The surface this nanobody covers is mostly helical, a mix of hydrophobic and charged side chains. It belongs to a bacterial protein, the NIF system FeS cluster assembly NifU C-terminal domain-containing protein. Every structure and every change in binding here comes from computation, and none has been measured.

Target sequence: MSDQSIPERINIILQEIRPFLLEDGGDVEFVNYEVDTNVAEIRLLGACKTCPMQLMTLRGGIERFILAGIPEIKRVESVR

Starting nanobody: QVQLVESGGGLVQAGGSLRLSCAASGSVSDILIAGWYRQAPGKQREVVATSFLPLPPRYADSVKGRFTISRDNDKNTVDLQMNNLKPEDTADYYCRALIVTDDGRLGEYWGQGTQVTVSS

Backbone model:
């Protein structure tokens, strides 16, 4: 884990999350990591079948998960 | 500094029920993902149930409708209610959690396991 690149580590974390999203008709993918700003970009795919409040909580949870797992990252943004 | 301690395993007849409990202790700030895994003799460890709140839990196909995972964030516990048990459910059951400790670090933790034996 610690000898992998930041994008590889992001993808490992996203693989933990994907099964939950897939059952609900959604998905998540890694888009980019900006080394100059230490910002990770992800994309939420599909539609959440639950209420909008759960989507806000889910997005915050994904960010918290990534930031906790990869201390080098300063911010996570959802694109598109 | 974090420990997961499982309890509730034992011997039960087919058709019976057991409730497994997993308590996280130590410097636990947040439990992000928690789940139960099992390993039968001679087989690879497999996922049984996982929880990532607020999403619905996920279950292995072989246990859907019979097992229910639940979490109590106030007590830092993750329970597995197992109903209508079958001999095929016989295995060592392990609690796993991805936990943020009080210092802000994320770690993967496993319990020691609890044996479930289902007799026919």

Numbering runs sequentially along each chain, with no antibody scheme. All three of the binder's CDR loops meet the target. CDR1 lies against the target's E16, R64 and F65, CDR2 sits around the target's F20, and CDR3 reaches the target's E16, F65 and G69. Each mutant makes one edit to the baseline, the best design up to that point.

## Mutant 1: I33->Y

Here's what I33->Y in CDR1 does to this binder: it lowers predicted affinity. The isoleucine rests against the target's E16 and F65. With tyrosine, the binder has no reliable modelled placement, so there are no new contacts to interpret. The ring may simply be too bulky. I33 stays.

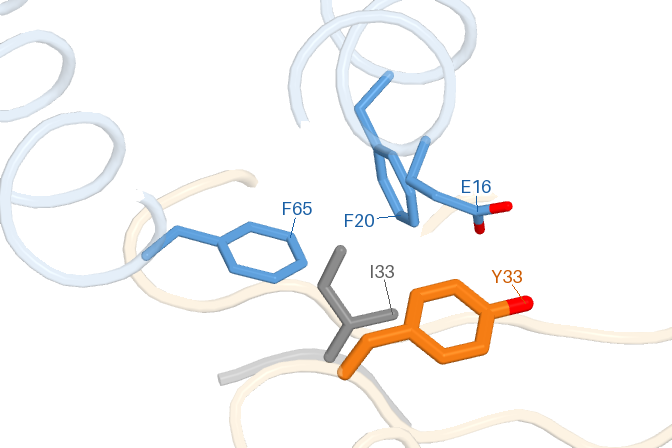
I33->Y, with the old side chain in gray, the new one in orange and the target's E16, F20 and F65 in blue. Only one of the repeated predictions is pictured each time, with dashes for its possible hydrogen bonds; some don't hold up in repeat predictions, and the text doesn't count them.

## Mutant 2: D30->E

The way I see it, D30->E in CDR1 is a predicted gain for binding. Both acids form a salt bridge with the target's R64, but glutamate's extra carbon may let the loop settle more comfortably. Elsewhere, the binder's L55 picks up the target's L21, and its L106 gains a backbone hydrogen bond with the target's A68. E30 joins the baseline.

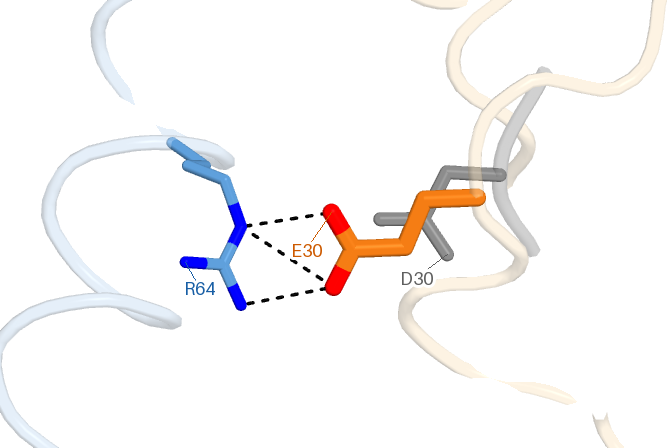
D30->E beside the target's R64.

## Mutant 3: G104->K

The verdict on G104->K in CDR3: predicted to destabilize binding. Glycine and lysine both only graze the target's A68, so the new charge finds no partner. Meanwhile, the binder's L106 loses its backbone hydrogen bond, and CDR2 loses the target's L21 and Q54, which suggests an indirect cost. The edit is dropped.

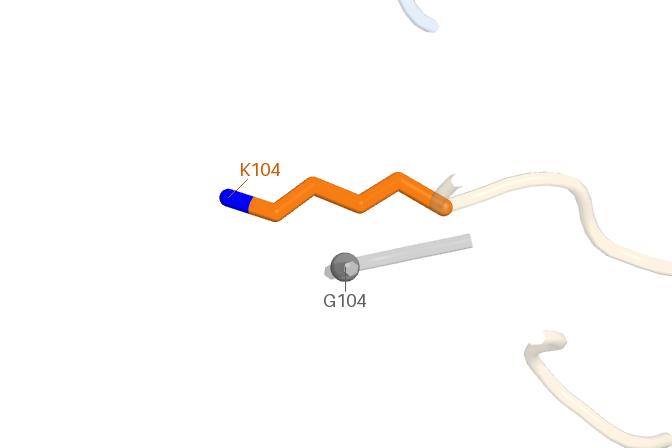
G104->K, with no target residue near enough to draw.

## Mutant 4: G104->N

G104->N yields a binder predicted to grip the target more firmly than the baseline does. Asparagine only brushes the target's R64 and A68, which explains little. The new contacts appear elsewhere: the binder's F52, L55 and V100 reach the target's I62, D24 and R64, respectively. Perhaps a small, neutral polar residue shapes CDR3 better than glycine or lysine. N104 is carried forward.

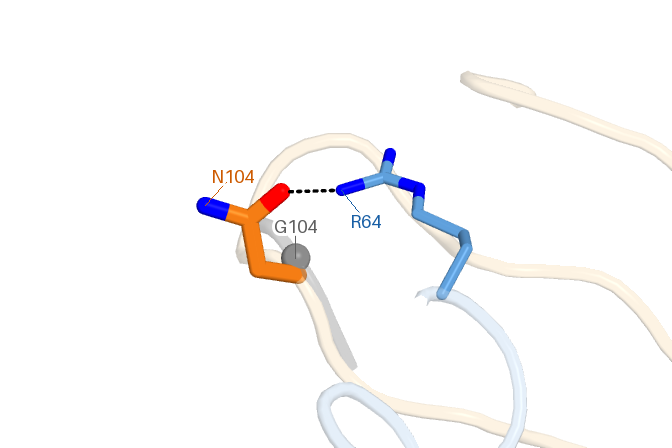
G104->N near the target's R64.

## Mutant 5: L55->A

Here's what the models say L55->A in CDR2 does: it lowers affinity. Leucine spreads across the target's F20, L21, D24 and L58, while alanine reaches only F20. Neighboring binder residues trade some contacts, but these apparently can't replace the hydrophobic surface that leucine covers. The baseline keeps L55.

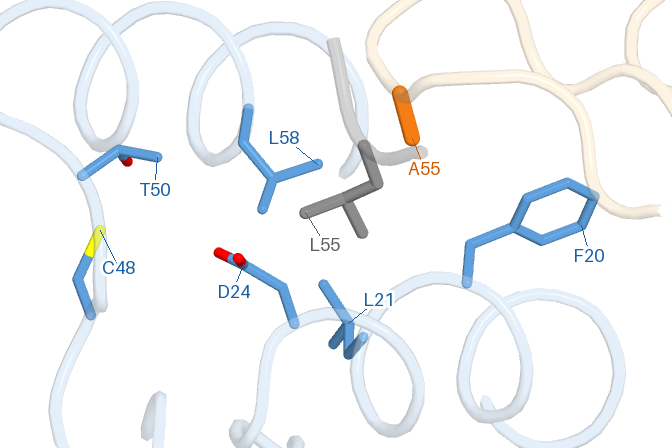
L55->A among the target's F20, L21, D24, C48, T50 and L58.

## Mutant 6: E30->I

I read E30->I as a loss for predicted binding. Glutamate lies along the target's R64 and pairs with its charge, whereas isoleucine just skims the target's A68. The binder shifts, giving its L32 new partners but costing its S29 a hydrogen bond to R64. Since aspartate also makes the salt bridge, an acid here likely helps hold CDR1 in place. E30 stays.

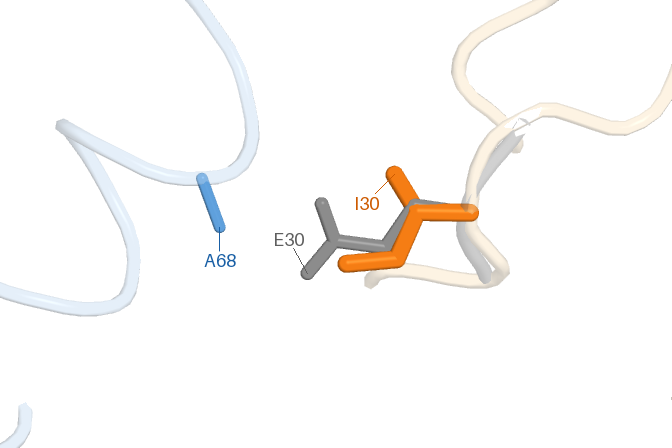
E30->I near the target's A68, with the old binder overlaid on the new pose.

## Mutant 7: T50->I

For T50->I in CDR2, the predicted verdict is strongly destabilizing. The binder's threonine sits against the target's F20. Isoleucine might seem a natural partner for that ring, yet it makes no consistent target contact. The whole binder moves, and its S29 and E30 lose their bonds to the target's R64. The extra bulk or the missing hydroxyl could be responsible. The edit is discarded.

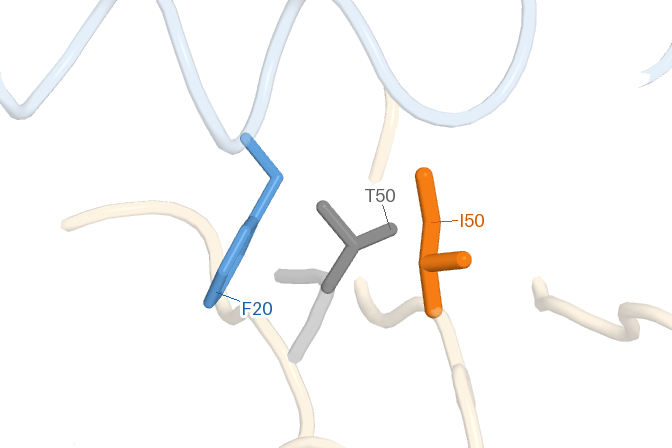
The binder's T50->I beside the target's F20.

## Mutant 8: I33->V

I33->V yields a binder whose modelled grip is far weaker than the baseline's. Valine, one carbon smaller, keeps the target's E16 but no longer reaches F65. The pose slides, and although new contacts form elsewhere, CDR1's hydrogen bond and salt bridge to the target's R64 break. With tyrosine also faring worse, this position seems to need a close fit in size. I33 remains.

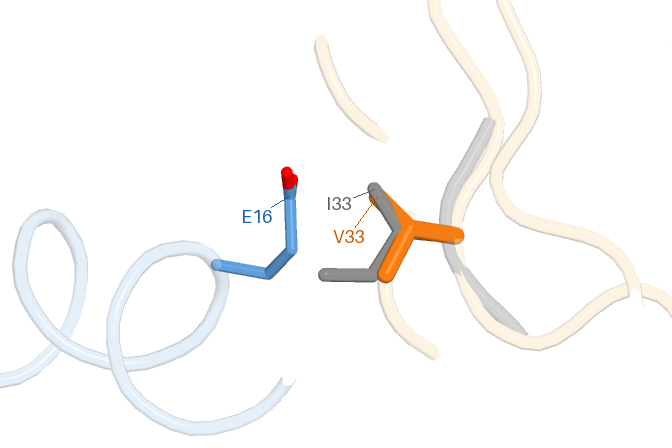
I33->V near the target's E16, with the old binder overlaid on the new pose.

## Mutant 9: P54->R

Here's what P54->R in CDR2 does: it leaves predicted affinity about the same. Proline touches the target's Q54, T57 and L58, while arginine settles on nothing. The binder's L55 also loses the target's L21 and D24, though its F52 gains the target's F65. The contacts don't explain why so much loss costs so little. The baseline keeps proline.

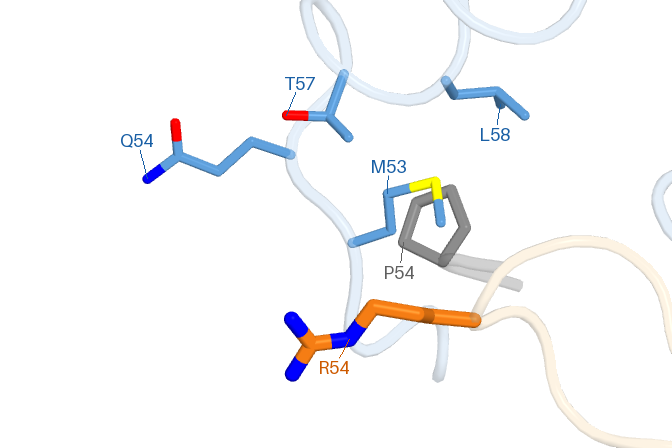
The binder's P54->R near the target's M53, Q54, T57 and L58.

## Mutant 10: L98->R

As I see it, L98->R in CDR3 is a gain for computed binding. Leucine lies against the target's E16 and F65. Arginine keeps that packing and adds a salt bridge with E16. It probably suits this mixed spot because its hydrocarbon stem can cover the ring while its charged tip meets the acid. R98 enters the baseline.

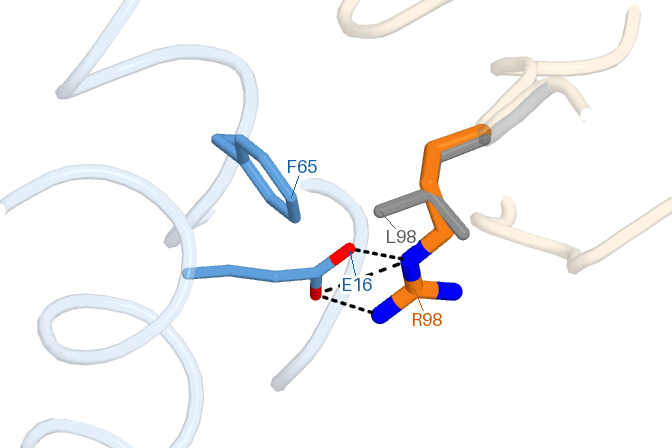
L98->R with the target's E16 and F65.

## Mutant 11: R96->Q

The verdict on R96->Q in CDR3: roughly neutral for predicted binding. The arginine forms a salt bridge with the target's E16, and glutamine makes no lasting contact. The binder's R98 also pairs with that acid, which may make R96 dispensable. With nothing gained, the baseline is unchanged.

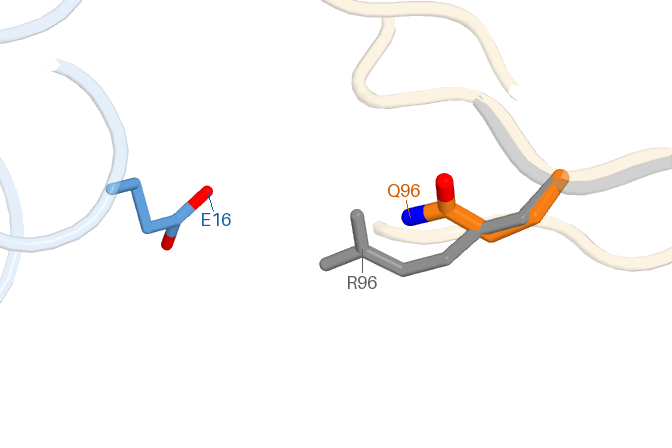
R96->Q near the target's E16.

## Mutant 12: L106->W

L106->W in CDR3 yields a binder expected to hold the target much less firmly than the baseline does. Leucine nestles against the target's F65, A68 and G69 and forms a backbone hydrogen bond with A68. Tryptophan keeps all of this, reaches the target's I13 and adds a hydrogen bond to F65's backbone. Those contacts don't account for the drop, though the large ring may fit only with strain. L106 stays.

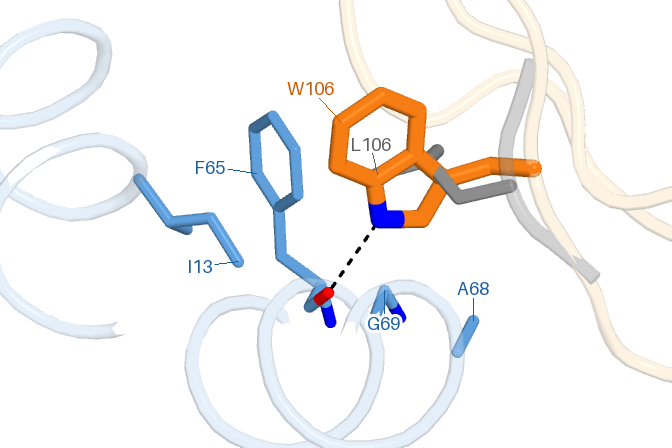
L106->W among the target's I13, F65, A68 and G69.

## Mutant 13: S29->A

Here's what S29->A in CDR1 does to predicted affinity: essentially nothing. Serine hydrogen-bonds to the target's R64, and alanine, lacking the hydroxyl, only grazes it. That bond seems to be worth little, perhaps because the binder's E30 already engages the same arginine. The edit is not kept.

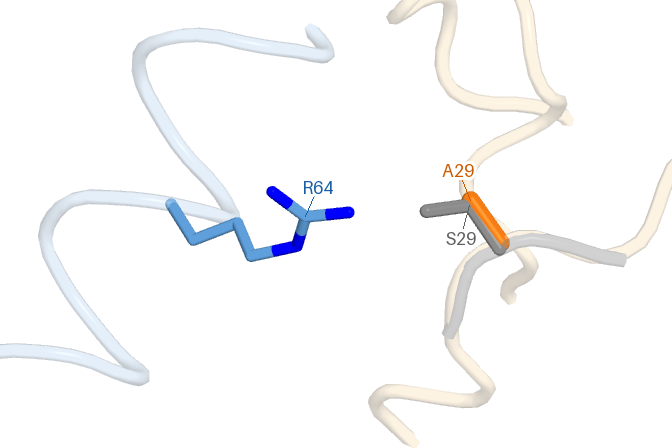
S29->A beside the target's R64.

## Mutant 14: R98->A

To my eye, R98->A is a loss for modelled binding. Alanine gives up the salt bridge and the packing with the target's E16, and hardly reaches F65. Together with the leucine comparison, this suggests that the position benefits from positive charge on a side chain long enough to cover both. R98 stays.

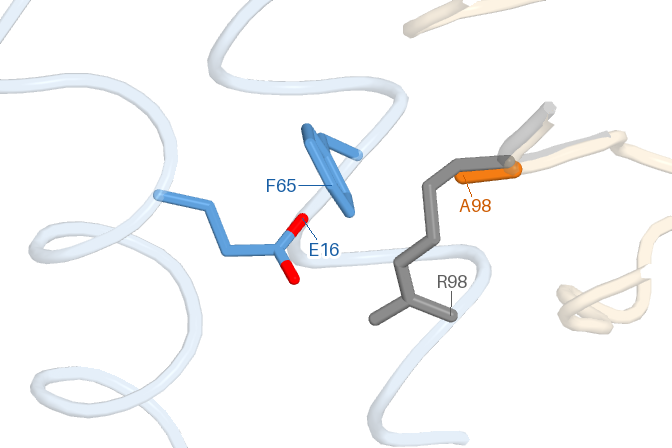
R98->A with the target's E16 and F65.

## Mutant 15: L106->I

For L106->I, the computed verdict is about neutral for binding. Isoleucine lets go of the target's G69 but keeps F65, A68 and the backbone hydrogen bond. Set beside tryptophan, this suggests that a medium-sized hydrophobic residue fits here and its exact branching matters little. The baseline retains leucine.

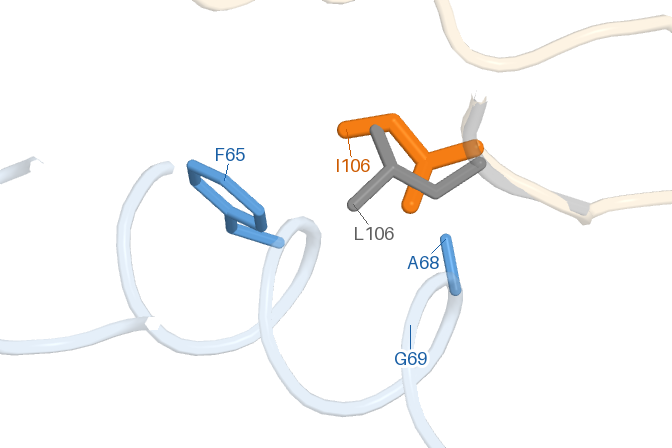
L106->I against the target's F65, A68 and G69.

## Mutant 16: S51->D

S51->D in CDR2 yields a binder predicted to grip about as firmly as the baseline. Serine and aspartate alike make only glancing contact with the target's F20, so the added charge probably has little to attract or disturb. S51 stays.

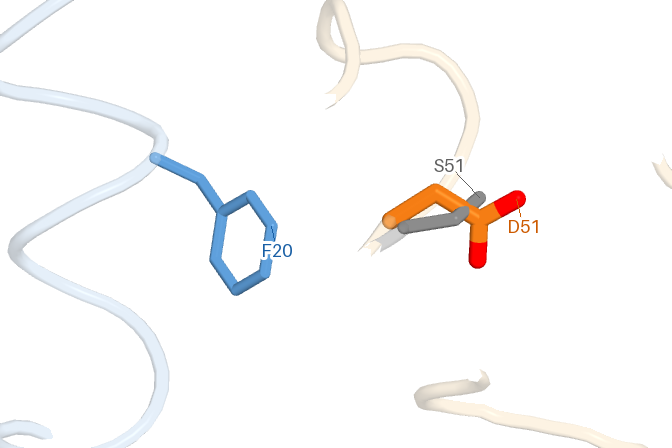
S51->D near the target's F20.

## What this target wants

The best design overall is mutant 10, which carries D30->E, G104->N and L98->R. Its predicted binding is far better than the starting nanobody's, and its interface is modelled with confidence.

Final sequence: QVQLVESGGGLVQAGGSLRLSCAASGSVSEILIAGWYRQAPGKQREVVATSFLPLPPRYADSVKGRFTISRDNDKNTVDLQMNNLKPEDTADYYCRARIVTDDNRLGEYWGQGTQVTVSS

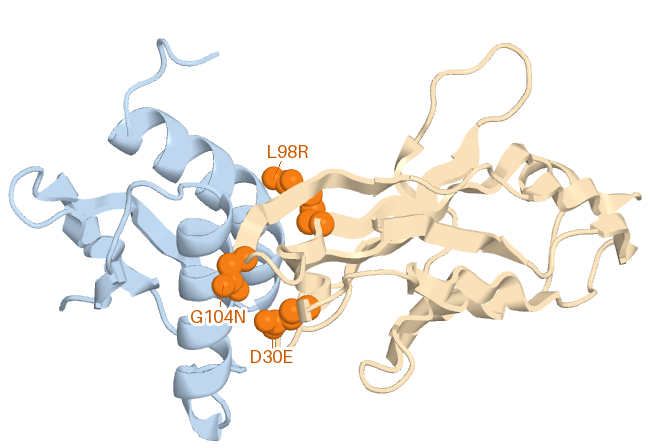
The final complex, with the target in pale blue, the binder in pale orange and the side chains that differ from the start as orange spheres.

The predictions favor well-fitted side chains around the target's F20 and F65. On the F20 side, that means leucine at binder position 55 and threonine at 50. On the F65 side, it means isoleucine at 33 and leucine or isoleucine at 106. The binder's F52 and R58 also cover F20, with R58 forming a salt bridge to the target's E23, but no edit tests either one.

They also favor opposite charges on long side chains: glutamate at binder position 30 for the target's R64, and arginine at 98 for the target's E16 and F65. Asparagine is preferred at 104, though it hardly meets the target. Binder positions 29, 51, 54 and 96 each tolerate the one substitution tried, so some visible contacts appear expendable.

The changes the predictions disfavor are large aromatic rings at binder positions 33 and 106, trimming 33, 55 or 98, isoleucine at 30 or 50, and lysine at 104. On this surface, modelled binding seems to depend more on matching size and charge than on adding contacts.